The target is a HIT domain-containing protein from Alteromonadaceae, and the sequence shown may be one domain of it. The site, addressed here by an antibody Fv, spans two helical segments and the loops beside them.

Target sequence: MFSLHPQLAKDSTFVCDLELCQLRLINDASYPWCILVPKKEGTVEVTDLTAKEYHQLQLESLQLTRVMQTLFTPKKMNIASLGNMVPQLHVHHIARYESDPAWPRPVWGQASMTVYEEHALKECVSALKSACYSRSFNTSFTRW

Starting Fv: VH: EVQLVESGGGLVQPGGSLRLSCAASGFTFGIFSLHWVRQAPGKGLEWVGLINNKFPRIIYDPKFQDRATISADNSKNTAYLQMNSLRAEDTAVYYCARLTFVDAAYWGQGTLVTVSS VL: DIQMTQSPSSLSASVGDRVTITCRASRDLFNYLNWYQQKPGKAPKVLIYYANNLAEGVPSRFSGSGSGTDYTLTISSLQPEDFATYYCLQYYSSLYTFGQGTKVEIK

The two are predicted to dock like this:
Amino acid sequence: MFSLHPQLAKDSTFVCDLELCQLRLINDASYPWCILVPKKEGTVEVTDLTAKEYHQLQLESLQLTRVMQTLFTPKKMNIASLGNMVPQLHVHHIARYESDPAWPRPVWGQASMTVYEEHALKECVSALKSACYSRSFNTSFTRW
Amino acid sequence: EVQLVESGGGLVQPGGSLRLSCAASGFTFGIFSLHWVRQAPGKGLEWVGLINNKFPRIIYDPKFQDRATISADNSKNTAYLQMNSLRAEDTAVYYCARLTFVDAAYWGQGTLVTVSS
Amino acid sequence: DIQMTQSPSSLSASVGDRVTITCRASRDLFNYLNWYQQKPGKAPKVLIYYANNLAEGVPSRFSGSGSGTDYTLTISSLQPEDFATYYCLQYYSSLYTFGQGTKVEIK
Repeated sequence: MFSLHPQLAKDSTFVCDLELCQLRLINDASYPWCILVPKKEGTVEVTDLTAKEYHQLQLESLQLTRVMQTLFTPKKMNIASLGNMVPQLHVHHIARYESDPAWPRPVWGQASMTVYEEHALKECVSALKSACYSRSFNTSFTRW
Repeated sequence: EVQLVESGGGLVQPGGSLRLSCAASGFTFGIFSLHWVRQAPGKGLEWVGLINNKFPRIIYDPKFQDRATISADNSKNTAYLQMNSLRAEDTAVYYCARLTFVDAAYWGQGTLVTVSS
Repeated sequence: DIQMTQSPSSLSASVGDRVTITCRASRDLFNYLNWYQQKPGKAPKVLIYYANNLAEGVPSRFSGSGSGTDYTLTISSLQPEDFATYYCLQYYSSLYTFGQGTKVEIK
């Protein structure tokens, strides 16, 4: 039933499925850059989610942010949704460094991108998948 | 197979300096943080610092900030720990490690540093 | 700085005993805590990651539990090869901290 937008499929690599979202790694090695895509057909804006689904999205975003901080040790995390080109709802999570190509600006509009080496891509996907699957929400955590 | 191999330990006099090496193989060097941990004889593990060399970021325990330098050479897949102004209490086995990965926590065998006159 | 208090510092137990080791943190770690085993003359190895996940190849008699500031490593039935020193590590902060260690001796 759920169908990933072709452009997101082209620009990213599958990592894992969470409760609500599909986690994907953007194919630009210049930044550790993930997206969360809610696995709900027809979702283009956050207002297409129920309140419970929106809460779940925020919990998964919080978990991903903490995983990325641990794995990649960024100076700052950037979290954003931009749907002008790809309308399917997706939430970017980008590890940022003072030395990265776009600092201090948003990464959008940066001309160059870096292709992952095959081994580096596989290791990032494996680490993200393993870290996210190892996390569990207890009842108290999920009520937040 | 992932391997981390420390070297450069030995006997050094108080006030001296030493550079330890951690040679990495079997994984992509620089994307993930590499840590230095030490253990004095009969004592517990003590974290020294980390390096993520691809996005360069280096973090030290404040106890070592003034006299330790962590660096790396990506062309050699090698991280370094430079210690200066060594004291007797710096006598320890020094390990390099990947600490936080769920399926990739790896430790080297350690290299012994002895600070003694 | 996150303070880590590990207890007990040592214990003696018989084969088959249930052993528990605790770590208490000065603040919520959000499960960013690992458990390591170190045998004499060897480098540490990971047993438990993210508070309660068993590392690959680790016997199921080892388990981790707890949340917030209080975490526990349990060995459900102590075996002779479990003679070792055990450490917790917090990595919630970018300034990582080990517990002081717990030496487990077999009677």

Residues are numbered sequentially along each chain. All structures and effects on binding described here are computed, and none is measured. Each mutant is compared with the reference, the best design so far, and its mutations are kept only if it replaces that design.

## Heavy-chain F27Y and F101L

Heavy-chain Phe27 grazes target Glu123, while heavy-chain Phe101 rests on target Leu71. With F27Y and F101L, computed binding is essentially unchanged. The tyrosine remains peripheral, and the leucine leaves Leu71 for a faint contact with target Arg135, suggesting that the original packing is dispensable.

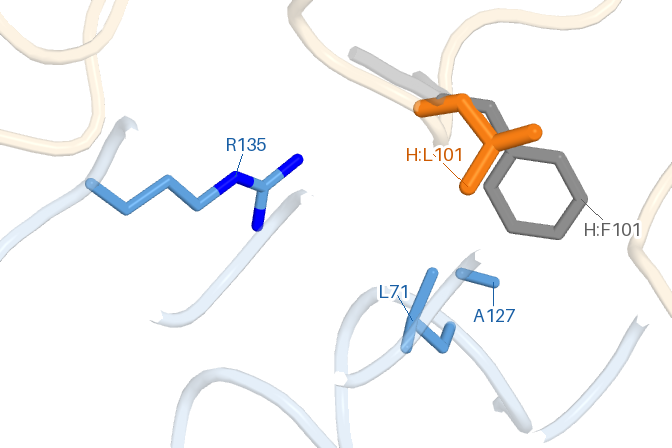
Heavy-chain F101L, with the old side chain in gray, the new one in orange, and target Leu71, Ala127 and Arg135 in blue. Each close-up shows one of several predicted models, with close polar atoms joined by dashes; the text goes by what most predictions agree on, which may be fewer bonds.

## Heavy-chain S33T and F55Q

S33T alters a hydrogen-bond partner of target Thr73, and F55Q removes a ring lying against target Pro32 and Tyr97. The modelled interface deteriorates. The threonine adds hydrogen bonds to the target Leu71 backbone, while the glutamine keeps Tyr97 and reaches target Glu98 and Ser99 but loses Pro32. Polar gains may not repay lost aromatic packing, although either mutation could be responsible.

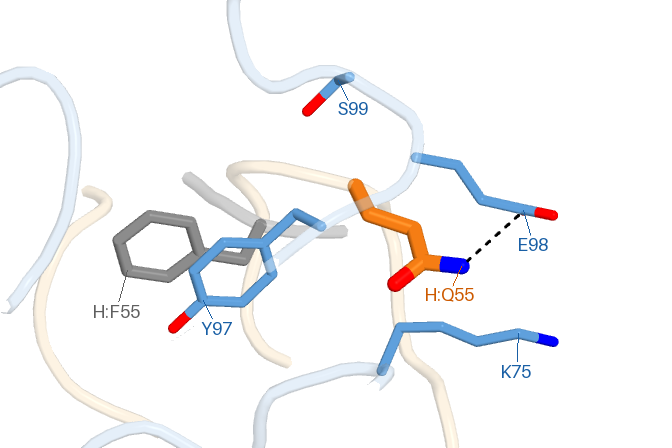
Heavy-chain F55Q near target Tyr97, Glu98 and Ser99, with the old binder laid onto the new pose.

## Heavy-chain T100L and light-chain Y32K

Heavy-chain Thr100 contacts target Thr70, and light-chain Tyr32 lies against target Arg66. Combining T100L with Y32K is expected to reduce affinity sharply. The mutant cannot be placed reliably on the target. Lysine may be repelled by Arg66, or leucine may crowd Thr70.

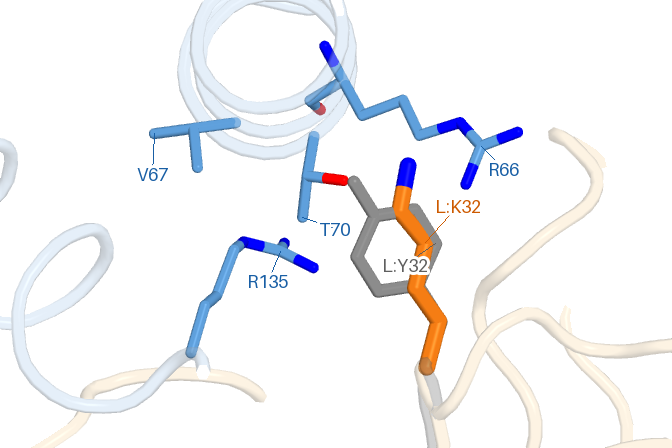
Light-chain Y32K laid onto the earlier design's pose, near target Arg66, Val67 and Thr70.

## Heavy-chain F55Y and P56T

F55Y adds a hydroxyl to the ring facing target Pro32 and Tyr97, and P56T replaces a proline that brushes target Ser99. The mutant comes out ahead in the prediction and becomes the reference. The tyrosine keeps both packing partners and hydrogen-bonds to Ser99 through its backbone, while the threonine stays marginal. Heavy-chain Arg57 also reaches Tyr97. The loop may sit better, but neither mutation can be credited alone.

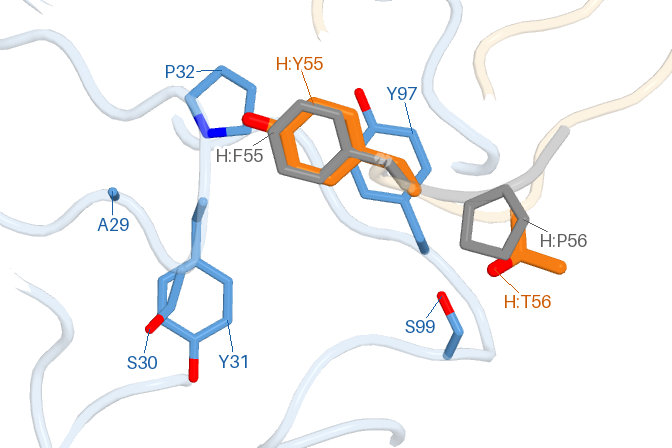
Heavy-chain F55Y and P56T with target Pro32, Tyr97 and Ser99.

## Heavy-chain S33Y

S33Y puts a large ring where serine hydrogen-bonds to target Thr73. Computed binding goes down steeply. The tyrosine contacts target Leu71 and Thr73 and bonds to the backbone of target Thr70, while heavy-chain Phe32 loses target Cys124. The contacts hardly explain so large a fall; the ring may be too bulky here.

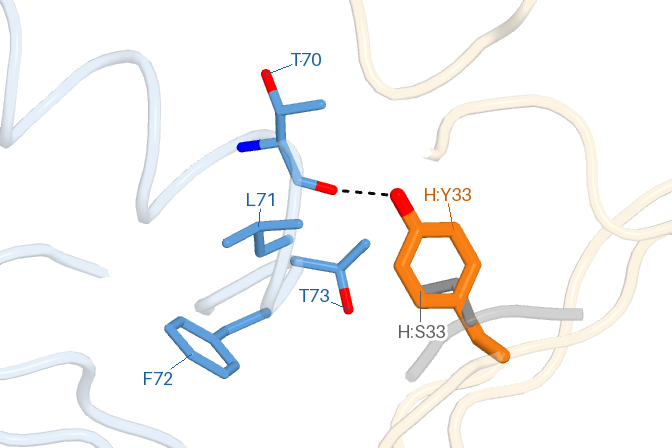
Heavy-chain S33Y beside target Thr70, Leu71 and Thr73.

## Heavy-chain F32P

F32P removes a ring lodged among target Phe72, Glu123, Cys124 and Ala127. The mutant comes out level in the prediction. Proline only skims target Leu71, so the ring seems less important than its contacts suggest, unless small shifts elsewhere compensate.

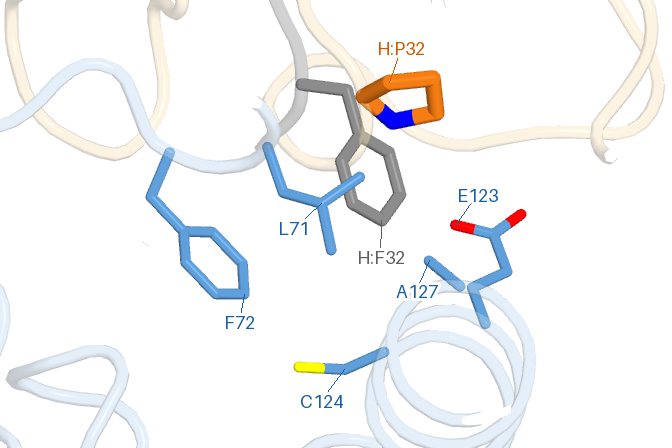
Heavy-chain F32P with target Leu71, Phe72, Glu123, Cys124 and Ala127.

## Heavy-chain N52L

Heavy-chain Asn52 scarcely reaches target Phe72. N52L is expected to enhance affinity and is carried forward. Leucine packs against target Phe72 and Tyr97, and a nonpolar side chain probably suits these rings better than an amide. Nearby, heavy-chain Tyr55 gains a hydrogen bond to the target Ala29 backbone, while heavy-chain Ser33 loses its bond to target Thr73.

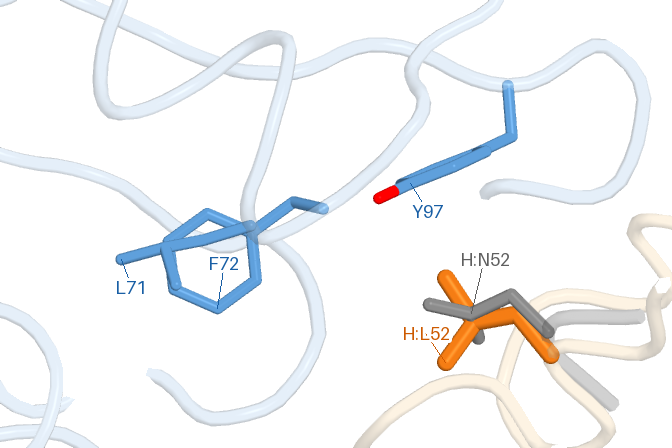
Heavy-chain N52L near target Phe72 and Tyr97.

## Light-chain N52S

N52S changes a residue with no lasting target contact. Predicted affinity holds steady. The serine is likewise out of reach, which probably explains the indifference.

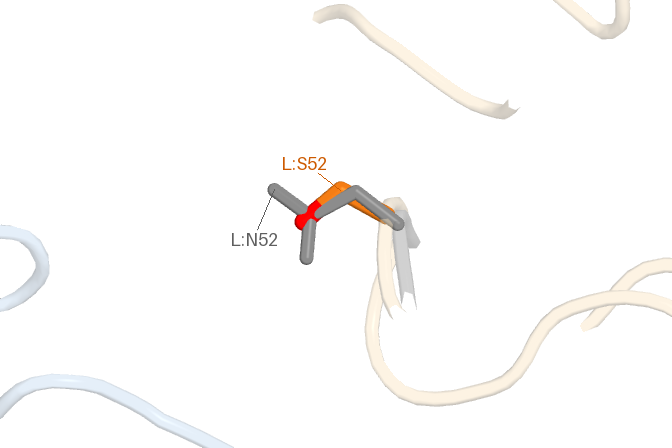
Light-chain N52S, with no target residue close enough to draw.

## Light-chain Y50F

Y50F takes the hydroxyl from a ring resting on target Arg135. By the model, the mutant is about as likely to bind as the reference. Phenylalanine meets target Ser134 and Ser136 instead, apparently an even exchange.

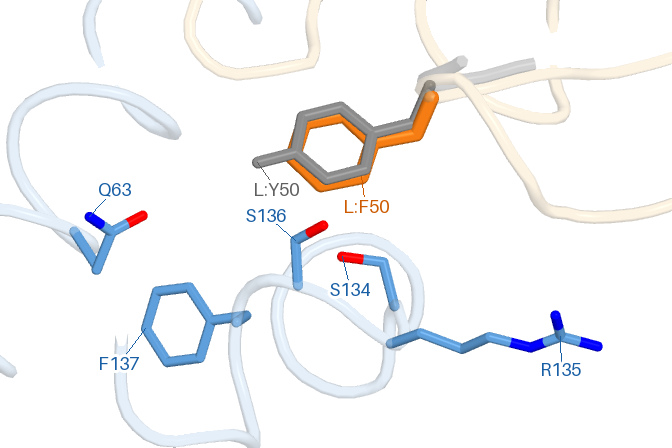
Light-chain Y50F with target Ser134, Arg135 and Ser136.

## Light-chain Y96F

Light-chain Tyr96 makes glancing contact with target Thr70. Y96F leaves computed binding much as it was. Phenylalanine has no persistent partner, so that contact probably contributes little.

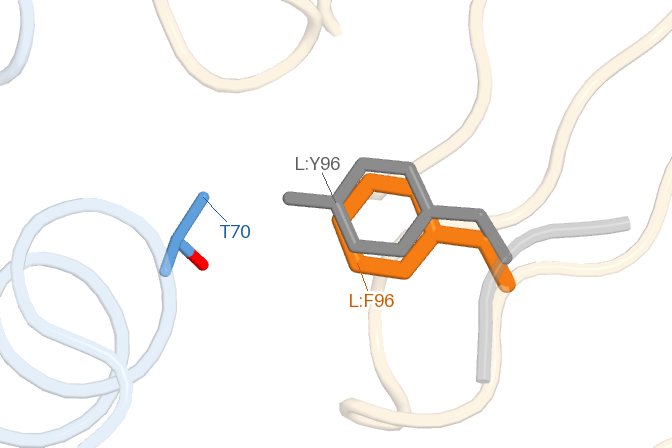
Light-chain Y96F near target Thr70.

## Heavy-chain I31L

I31L reshapes a side chain that sits on target Ala120. The modelled interface neither improves nor deteriorates. Leucine also reaches target Glu123 and Cys124, but wider contact along this helix brings no evident benefit.

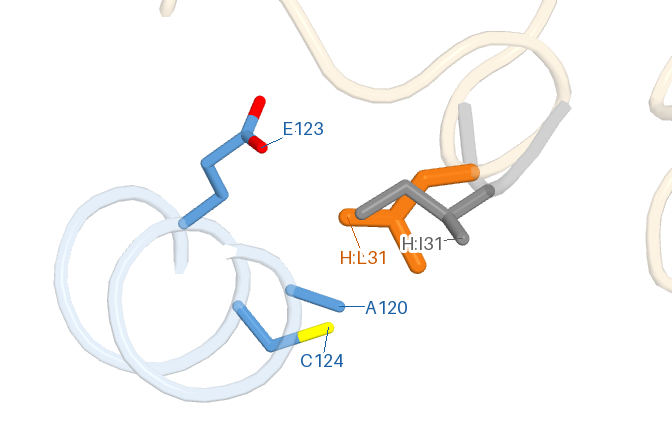
Heavy-chain I31L with target Ala120, Glu123 and Cys124.

## Heavy-chain S33P and light-chain Y32I

Heavy-chain Ser33 now lacks a steady partner, whereas light-chain Tyr32 lies against target Arg66 and Thr70. With S33P and Y32I, the modelled interface improves, and both enter the reference. Proline lightly touches target Leu71 and Thr73, isoleucine retains both of the tyrosine's partners, and light-chain Tyr50 gains hydrogen bonds to target Thr70 and Ser136. Proline may stiffen its loop, or isoleucine may make room for Tyr50; their effects are not separated.

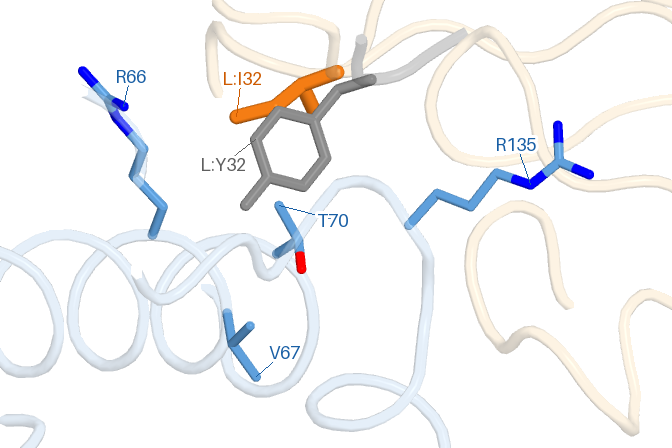
Light-chain Y32I beside target Arg66, Val67 and Thr70.

## Light-chain F30E

F30E places an acid where a ring leans on target Arg66. No appreciable change in affinity is predicted. Glutamate forms a salt bridge with Arg66 and a backbone hydrogen bond to target Arg135, which may merely offset the lost packing and the cost of desolvating a charge.

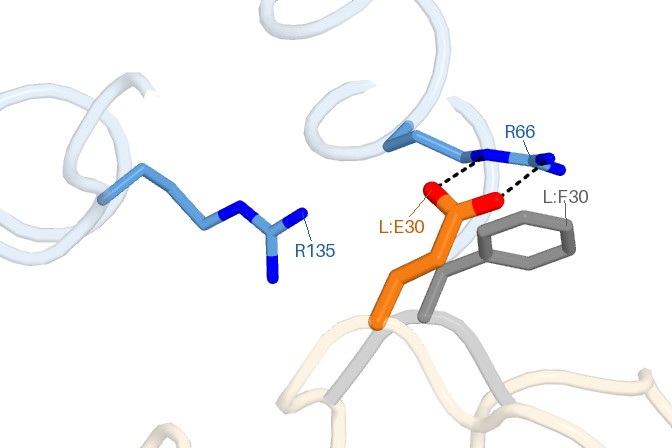
Light-chain F30E with target Arg66 and Arg135.

## Heavy-chain L52Y and R57N

L52Y enlarges the residue against target Phe72 and Tyr97. R57N shortens one that hydrogen-bonds to the backbone of target Thr73 and Pro74 and lies along target Lys75 and Tyr97. The mutant falls far behind in the prediction. Tyrosine keeps both aromatic partners, but asparagine loses Pro74 and Lys75. Lost reach is a plausible cause, though crowding by the tyrosine is also possible.

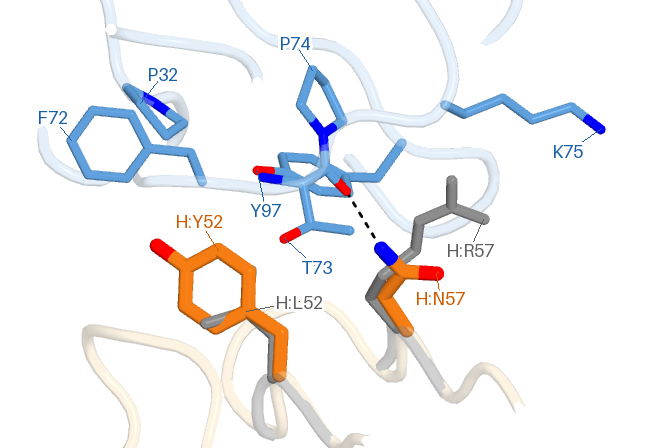
Heavy-chain L52Y and R57N with target Phe72, Thr73, Pro74, Lys75 and Tyr97.

## Light-chain Y50E

Light-chain Tyr50 hydrogen-bonds to target Thr70 and Ser136 and also contacts target Ala131 and Ser134. After Y50E, computed binding stays about the same. Glutamate offers only a hydrogen bond to Ser134, and the contacts do not explain this tolerance.

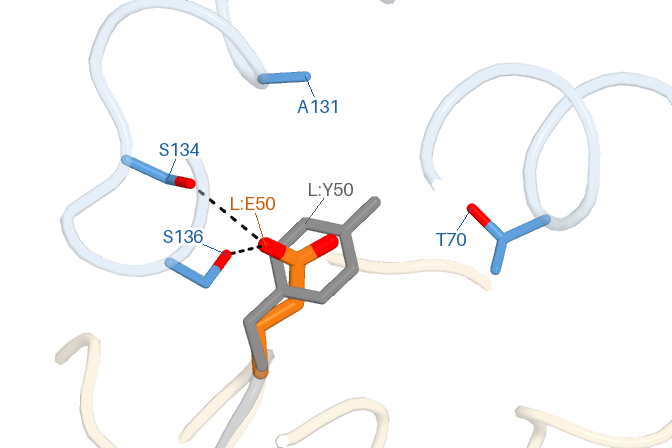
Light-chain Y50E near target Thr70, Ala131, Ser134 and Ser136.

## Heavy-chain F32L and L52N

F32L trims the residue among target Phe72, Glu123, Cys124 and Ala127, while L52N restores an amide beside target Phe72 and Tyr97. This mutant is less likely to bind, by the model. The new leucine gains target Leu71 but loses Cys124 and Ala127, and the asparagine trades packing for a hydrogen bond to the Phe72 backbone. Given the earlier single mutants at these positions, L52N is the likelier cause.

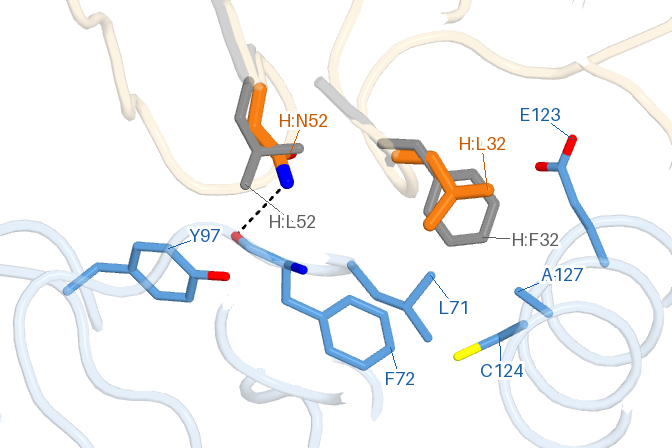
Heavy-chain F32L and L52N with target Leu71, Phe72, Tyr97 and Glu123.

## Light-chain Y49R and Y96Q

Y49R changes a framework residue that grazes target Ser134, and Y96Q one that brushes target Thr70. The prediction is effectively a tie. Neither new side chain holds a target contact, consistent with both positions being peripheral.

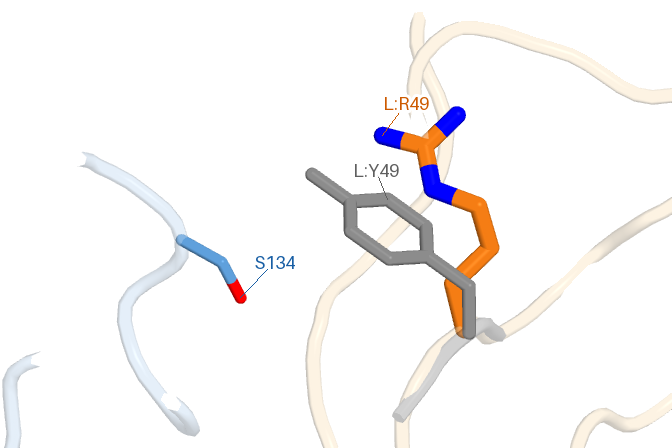
Light-chain Y49R near target Ser134.

## The resulting design

The best design carries heavy-chain S33P, N52L, F55Y and P56T with light-chain Y32I, and it comes out far ahead of the starting Fv in the prediction.

Final Fv: VH: EVQLVESGGGLVQPGGSLRLSCAASGFTFGIFPLHWVRQAPGKGLEWVGLILNKYTRIIYDPKFQDRATISADNSKNTAYLQMNSLRAEDTAVYYCARLTFVDAAYWGQGTLVTVSS VL: DIQMTQSPSSLSASVGDRVTITCRASRDLFNILNWYQQKPGKAPKVLIYYANNLAEGVPSRFSGSGSGTDYTLTISSLQPEDFATYYCLQYYSSLYTFGQGTKVEIK

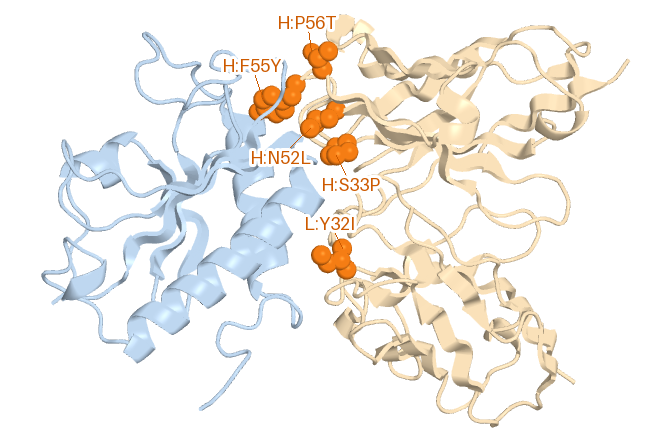
The final complex, with the target in pale blue, the binder in pale orange and the mutated side chains as orange spheres.

The predictions favor an interface built on the second heavy-chain binding loop. Leucine at heavy-chain position 52, against target Phe72 and Tyr97, is the only gain traced to a single mutation. Paired mutations also support an aromatic ring at heavy-chain position 55, facing target Pro32 and Tyr97, and a long hydrogen-bond donor, arginine, at 57, reaching the backbone of target Thr73 and Pro74. Compact proline at heavy-chain position 33 is favored together with nonpolar isoleucine at light-chain position 32.

The predictions argue against bulk at heavy-chain position 33, an amide at heavy-chain position 52 and, less certainly, a positive charge beside target Arg66 or a larger residue at heavy-chain position 100. Light-chain positions 30 and 50 accept quite different chemistry, and an added salt bridge or hydrogen bond does not by itself raise computed binding.